Engineer: Which part of the target's surface does this nanobody cover?

Analyst: One face of a helix and the loop that follows it, on a protein of the dopa 4,5-dioxygenase family. Every structure and binding outcome we discuss comes from computation, not from measurement.

Engineer: The target sequence is: MDEEQCCTVLPVLDRDPDEGYPGSGSLGKNPTRNDRMTDTSPARDINPACIRYYHAHLYYEDAAGLAAARQLAEAAAARFELRVGRFHEKPVGPHPKWSCQLSFAPEHFGKIVPWLALNRGELDIFVHLGTDDDLFDHTQGVIWLGHSHPLDLSGFTADT

The starting nanobody is: QVQLVESGGGLVQAGGSLRLSCTASGRSISDFPLAWFRQAPGKEREFLATVLSSDGSTYYMDSVKGRFTISRDKGKNTVYLQMDSLKPEDTAVYYCTAVLISDLTKRYWGQGTQVTVSS

Predicted complex (target, then binder):
Amino acid sequence: MDEEQCCTVLPVLDRDPDEGYPGSGSLGKNPTRNDRMTDTSPARDINPACIRYYHAHLYYEDAAGLAAARQLAEAAAARFELRVGRFHEKPVGPHPKWSCQLSFAPEHFGKIVPWLALNRGELDIFVHLGTDDDLFDHTQGVIWLGHSHPLDLSGFTADT
Amino acid sequence: QVQLVESGGGLVQAGGSLRLSCTASGRSISDFPLAWFRQAPGKEREFLATVLSSDGSTYYMDSVKGRFTISRDKGKNTVYLQMDSLKPEDTAVYYCTAVLISDLTKRYWGQGTQVTVSS
């Protein structure tokens, strides 16, 4: 079944990773228990098989960063099966910096992403899932290598 | 659009040397990164070395660093892999690859050349 839950991933997050975990848990404990009266929601168990691809966006903001990004992209493409996009010299789409997109299949994630983490130098890299839900892919389905940056999400939330 | 032809493989005793060549046609080797891979029987194909087109930088797998050297001759449109201090575990089919990064990323492979290192 291809579309188990991938197309319907609707996270109900908000604020509280530690809310699911009682932390050190001593305190009177859980005045937050009244928050638990709403726990009738179904548990989330979204199958990773719904991920169709990954993108890794190499971020840079000047000519030196562009040169480093070219070297990293060429080195990655020499080693792994992936696609290298255009090297933009202006912000495009949701990206707050200049960027170049790398695209690769899920079966290569375990070799490519660690390699990028180890070899990125000073570049920040925005990695995200590829599902049927672009907003999810750019909010919940994200992995940052280095510093994270605010994205312009307006193109995903407008009624388009 | 790019053809790659490897040569220089053969039988060599442990401790010996070989120089592999990969001649490209269709495009200049200065326009795209080139790499060497190898595949031993029953194993996955593995990366060995690359030379980048952007600045000529070279990168090597740790197990061959110091023993293998990748280089280019633009006049002959050829990339080389000099292999020194060969060991029996270096026995494999060696492949040259090129990655053309233009409007679509395309990878080209040569047919491979056999290297056999006898103990």
């Amino acid at each position: 079944m291809d579309e188990e839950q991938c197309c319907t991933v609707l996270p109900v997050l908000d604020r509280d990773p530690d809310e699911g975990y009682p932390g050190s848990g001593s305190l009177g404990k859980n005045p937050t228990r009244n928050d638990r009266m709403t726990d009738t929601s179904p548990a989330r168990d979204i199958n990773p098989a719904c991920i169709r691809y990954y993108h890794a966006h190499l971020y840079y903001e000047d000519a030196a960063g562009l040169a480093a990004a070219r070297q990293l992209a060429e080195a990655a493409a020499a080693r792994f099966e992936l696609r290298v996009g255009r090297f933009h010299e202006k912000p495009v789409g949701p990206h707050p910096k200049w960027s170049c997109q790398l695209s690769f299949a899920p079966e290569h994630f375990g070799k490519i992403v660690p390699w990028l983490a180890l070899n990125r130098g000073e570049l920040d890299i925005f990695v995200h899932l590829g599902t049927d839900d672009d907003l999810f892919d750019h909010t919940q389905g994200v992995i940052w290598l280095g510093h994270s940056h605010p994205l312009d999400l307006s193109g995903f939330t407008a009624d388009t | 659009q790019v053809q790659l032809v490897e040569s220089g493989g053969g039988l060599v005793q442990a401790g010996g040397s070989l120089r592999l060549s990969c001649t490209a046609s269709g495009r200049s080797i200065s326009d795209f990164p080139l790499a060497w891979f190898r595949q031993a029987p029953g194993k996955e194909r593995e990366f060995l070395a690359t030379v980048l087109s952007s600045d000529g930088s070279t990168y090597y797998m740790d197990s061959v660093k110091g023993r293998f050297t990748i280089s280019r001759d633009k006049g002959k449109n050829t990339v080389y892999l000099q292999m020194d201090s060969l060991k029996p575990e270096d026995t494999a089919v060696y492949y040259c690859t090129a990655v053309l990064i233009s409007d679509l990323t395309k990878r080209y492979w040569g047919q491979g050349t056999q290297v056999t290192v006898s103990s």

Numbering runs sequentially along each chain, not by an antibody scheme. How do the two meet?

Analyst: The binder's CDR2 lies against target Gln71, Glu74, Ala75 and Ala78 on the helix, and Pro33 of CDR1 also rests on Glu74. Framework residues Phe37 and Phe47 lean on target Arg79. CDR3 spans the end of the helix and reaches Arg83 and Val84 in the target's loop. This design is the first incumbent, and each mutant is made from and compared with the incumbent of the moment.

Engineer: In your opinion, does Leu52→Arg in CDR2 push affinity up or down?

Analyst: Down, and a long way, in the prediction. Leu52 nestles against target Gln71, Glu74 and Ala75, whereas the arginine mutant has no reliable pose. I infer that a long, charged side chain fits this snug patch poorly, even with a glutamate nearby.

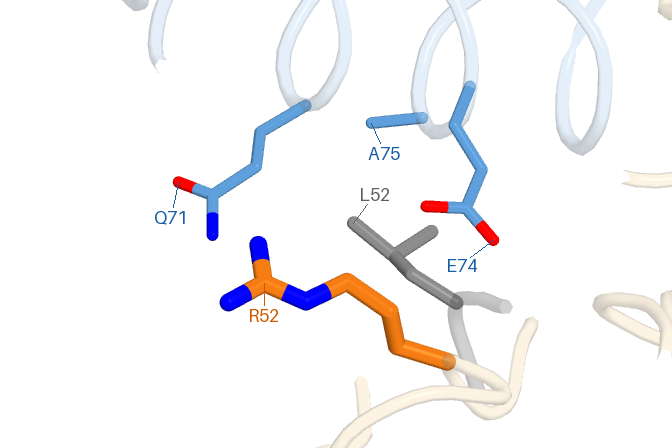
Leu52→Arg beside target Gln71, Glu74 and Ala75, with the old side chain gray, the new one orange and the target's residues blue. Here and below, any dashes link polar atoms that lie close in one sampled model; only those that persist from model to model count as bonds in the text.

Engineer: Is binding gained or reduced with Ser53→Leu, next door?

Analyst: Sharply reduced, the model says. Ser53 hydrogen-bonds to target Glu74 through both backbone and side chain, and leucine keeps only the backbone bond. Binder Arg107 also loses its bond to the backbone of target Ala78. A greasy side chain may be a poor neighbor for a carboxylate, though the lost bonds alone need not explain the drop.

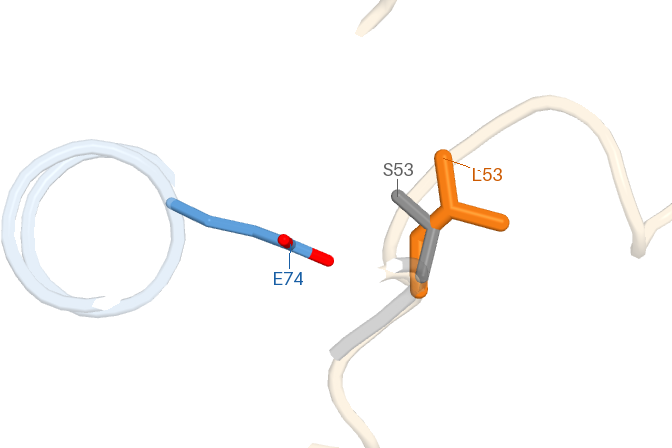
Ser53→Leu shown with target Glu74.

Engineer: How would you describe the impact of Leu104→Asp in CDR3?

Analyst: Positive, by prediction. Leu104 has no lasting contact with the target, while aspartate forms a salt bridge with target Arg83. Binder Ile101 also picks up contact with target Ala77. The likely benefit is that an idle hydrophobic residue becomes a charge partner for the target's loop. This mutant becomes the incumbent.

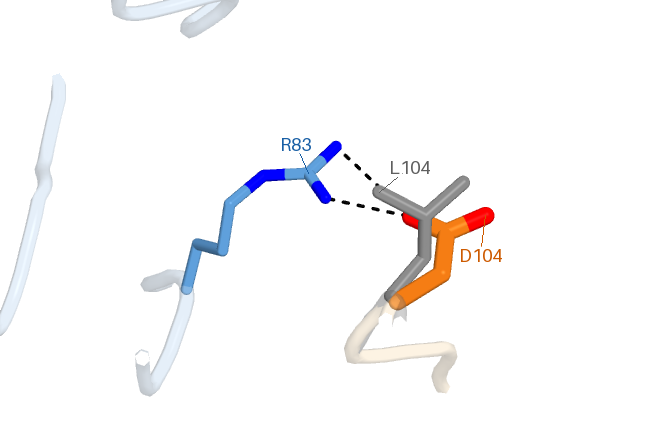
Leu104→Asp shown with target Arg83.

Engineer: As we decide what to keep, should Ser57→Tyr in CDR2 bind worse than that new incumbent?

Analyst: Yes, it is expected to bind worse. Ser57 only grazes target Gln71, and tyrosine finds no steady partner. Binder Tyr59 gains contact with target Ala75, but Ser54 loses a hydrogen bond to target Glu74 and Ile101 comes away from Ala77. The ring seems to unsettle its neighbors while adding nothing itself.

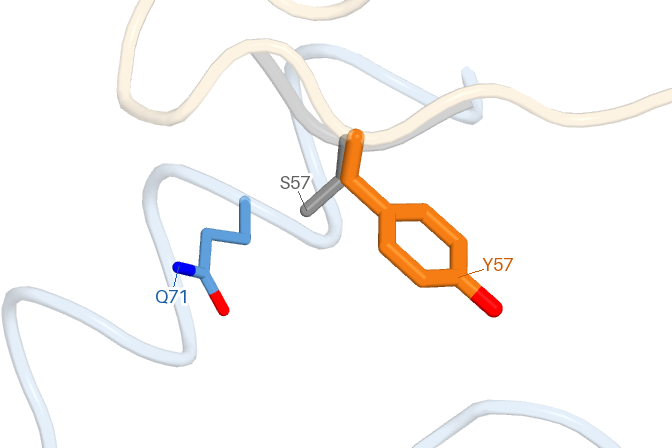
Ser57→Tyr shown with target Gln71.

Engineer: Is the Val99→Leu mutant, in CDR3, a stronger binder?

Analyst: No, it is predicted to be far weaker. Both side chains touch target Ala77. With leucine, binder Phe47 gains contact with target Ala78, while Ile101 loses Ala77. Those small shifts hardly explain so large a fall, but the space against the helix may be too tight for an extra carbon and different branching.

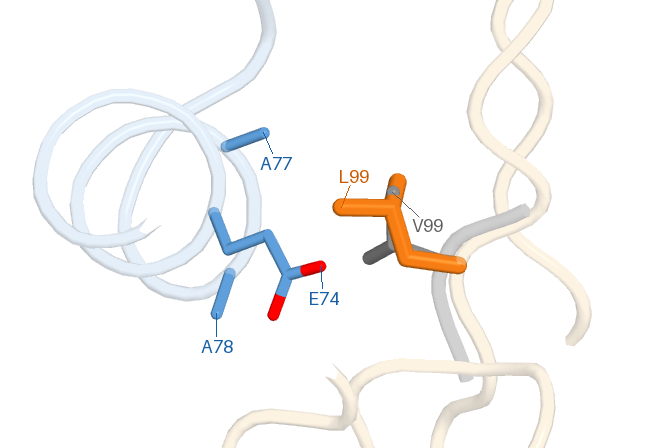
Val99→Leu shown with target Glu74, Ala77 and Ala78.

Engineer: Say whether Asp104→Phe raises binding.

Analyst: It doesn't; it lowers predicted binding. The salt bridge to target Arg83 disappears, and phenylalanine, like the original leucine, makes no lasting contact. Two hydrophobic residues now trail aspartate here, which suggests that charge is what helps. Asp104 stays.

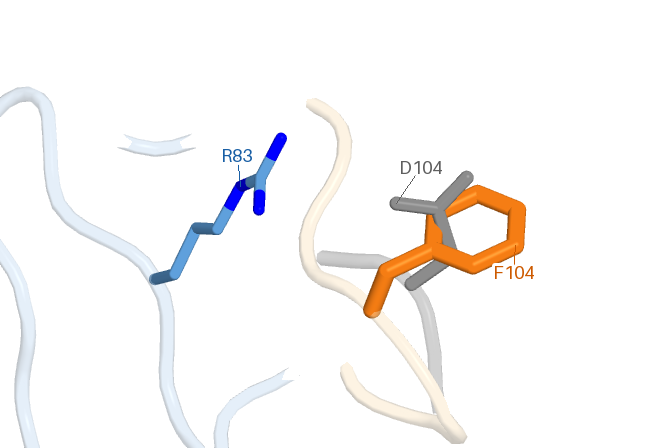
Asp104→Phe shown with target Arg83.

Engineer: Which way does Pro33→Leu in CDR1 move affinity?

Analyst: Steeply down, as modelled. Proline touches only target Glu74, and leucine extends to Ala77 and Ala78 as well. Binder Phe47 also reaches Ala78. However, Val99 loses target Ala77, and Ile101 loses both Glu74 and Ala77. Leucine appears to crowd CDR3 off the helix, so its own extra contacts come at a cost.

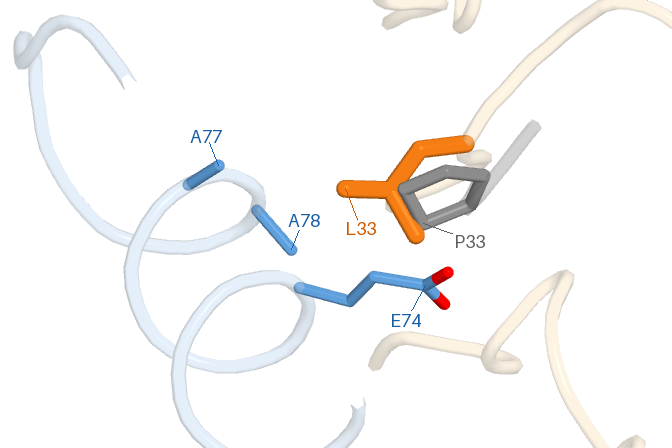
Pro33→Leu shown with target Glu74, Ala77 and Ala78.

Engineer: Do we gain or lose binding with Ser53→His?

Analyst: We lose some, according to the prediction. Histidine keeps both hydrogen bonds to target Glu74 and also presses against that residue, so the contacts don't account for the result. Preserving serine's bonds is evidently not enough, and the ring may sit awkwardly here.

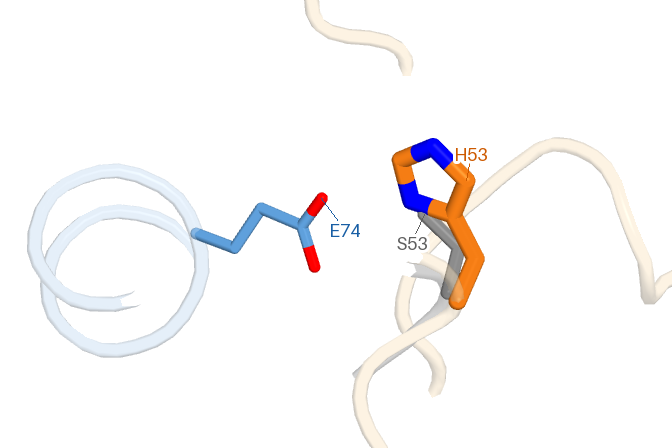
Ser53→His shown with target Glu74.

Engineer: What impact does Thr105→Lys have in CDR3?

Analyst: A strongly negative one on computed binding. Thr105 rests against target Arg83 and hydrogen-bonds to the backbone of Val84. With lysine, the model cannot place the binder confidently. Plausibly the swap removes a short, well-placed hydroxyl and brings a positive charge too close to Arg83.

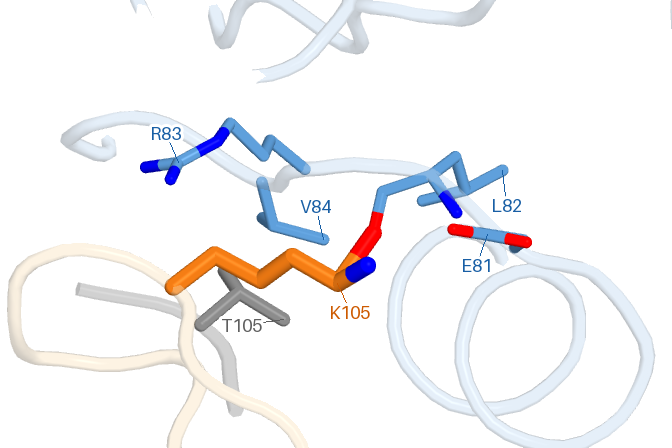
Thr105→Lys shown with target Glu81, Leu82, Arg83 and Val84.

Engineer: Should Arg107→Met, further along CDR3, bind worse than the incumbent?

Analyst: Yes, worse is the prediction. Arg107 hydrogen-bonds to the backbone of target Ala77, Ala78 and Phe80, where the helix ends, and methionine merely brushes them. The last turn of a helix exposes carbonyl oxygens that suit a positive hydrogen-bond donor. Methionine has much of the reach but cannot cap them, which probably explains the loss.

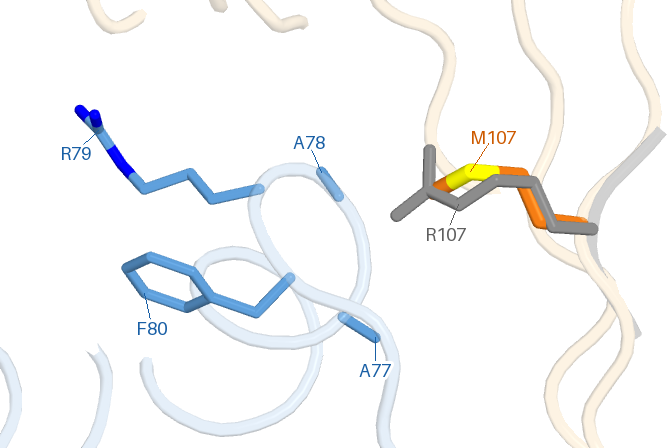
Arg107→Met shown with target Ala77, Ala78, Arg79 and Phe80.

Engineer: Does Pro33→Thr make a stronger binder?

Analyst: Yes, stronger in the model. Where proline simply rests on target Glu74, threonine hydrogen-bonds to it and touches Ala78. Binder Ile101 loses target Ala77, so that contact looks dispensable. Threonine seems small enough to avoid the crowding seen with leucine while offering the glutamate a hydroxyl. The incumbent now carries Pro33→Thr/Leu104→Asp.

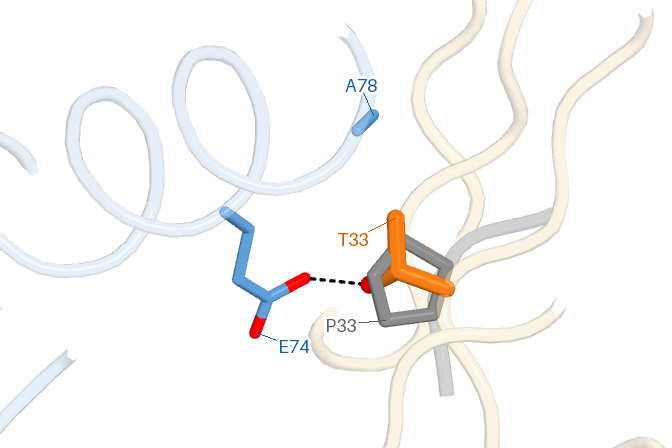
Pro33→Thr shown with target Glu74 and Ala78.

Engineer: Tell me whether Thr105→Ile raises binding.

Analyst: It doesn't; predicted binding falls heavily. Isoleucine still lies against target Arg83, but the hydrogen bond to the Val84 backbone is gone. Since isoleucine branches like threonine and has no charge, this points to the hydroxyl as the feature that both it and lysine fail to replace.

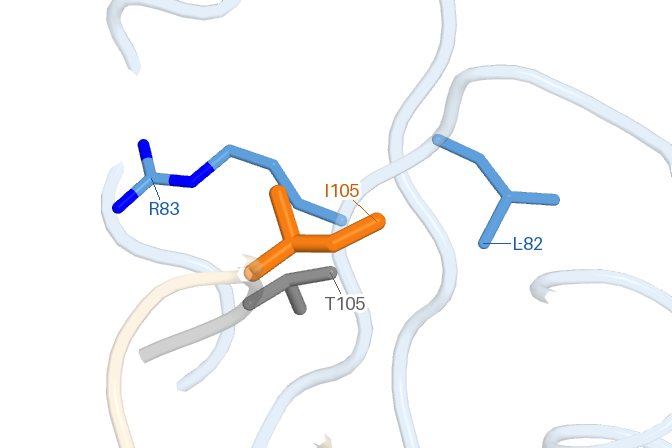
Thr105→Ile shown with target Leu82 and Arg83, with the old binder superimposed on the new pose.

Engineer: Would you say Ser53→Lys sends affinity up or down?

Analyst: Up, by the model's estimate. Lysine keeps the backbone bond to target Glu74 and gives up serine's side-chain bond, while binder Asp55 gains packing against target Gln71. So that side-chain bond is not essential. A flexible, positive residue may suit the glutamate's surroundings better than leucine or histidine does, although no salt bridge appears. Lys53 joins Thr33 and Asp104 in the incumbent.

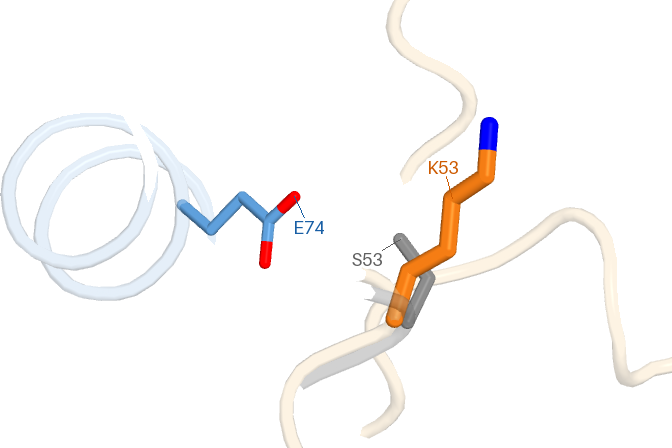
Ser53→Lys shown with target Glu74.

Engineer: Is binding gained or reduced with Tyr59→Arg in CDR2?

Analyst: Neither; it is predicted to be about the same. Tyr59 only skims target Arg79, and arginine settles against Ala75 instead. The position appears peripheral enough to accept either residue. The incumbent keeps its tyrosine.

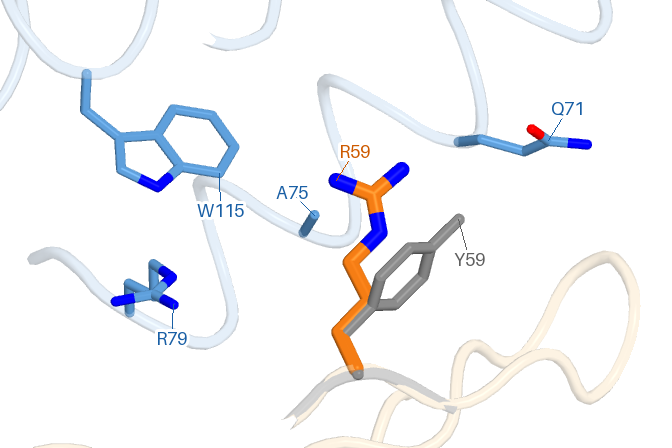
Tyr59→Arg shown with target Gln71, Ala75, Arg79 and Trp115.

Engineer: How would you describe the impact of Lys53→Trp?

Analyst: Negative, going by the prediction. Tryptophan retains the backbone bond to target Glu74 and adds packing against it, but the positive charge is gone. Binder Arg107 also loses its bond to target Ala78, as it does with leucine at this position. Uncharged bulk seems a poor fit here, and Lys53 stays.

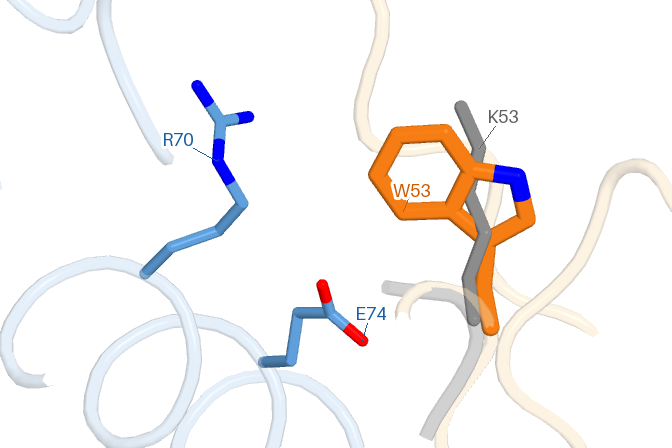
Lys53→Trp shown with target Arg70 and Glu74.

Engineer: So which design comes out best overall?

Analyst: The one carrying Pro33→Thr/Ser53→Lys/Leu104→Asp, which is predicted to bind far better than the start, with a confidently modelled interface.

Its sequence is: QVQLVESGGGLVQAGGSLRLSCTASGRSISDFTLAWFRQAPGKEREFLATVLKSDGSTYYMDSVKGRFTISRDKGKNTVYLQMDSLKPEDTAVYYCTAVLISDDTKRYWGQGTQVTVSS

Its model retains the main helix and loop contacts. It also shows binder Ser54 against target Arg70, and a salt bridge from framework Glu44 to target Lys111. The Thr33 hydrogen bond and the Asp104 salt bridge are not among its steady contacts, so those explanations remain tentative.

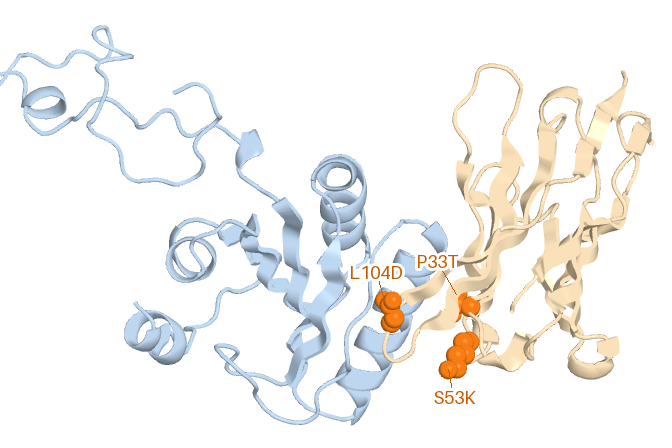
The whole final complex, with the target pale blue, the binder pale orange and the side chains that differ from the start as orange spheres.

Engineer: What does this target want from a binder, then?

Analyst: Along the helix, the predictions favor a close fit from modestly sized side chains: binder Leu52 against target Gln71, Glu74 and Ala75, and Val99 against Ala77. Around target Glu74, they favor a small hydroxyl-bearing residue at binder position 33 and lysine at 53, with the backbone of 53 and Ser54 supplying hydrogen bonds. Binder Phe37 and Phe47 cover target Arg79, though no swap tests them.

At the helix end and in the loop, they favor polar side chains that meet the target's backbone: Arg107 for the exposed carbonyls and Thr105 for Val84. An acidic residue is preferred at binder position 104, near target Arg83, while position 59 accepts tyrosine or arginine.

They argue against arginine at 52, leucine at 33 or 99, leucine or the tested rings at 53, tyrosine at 57, hydrophobic residues at 104, and giving up the hydrogen-bonding groups at 105 and 107. Above all, they favor the right size and chemistry over simply touching more of the target.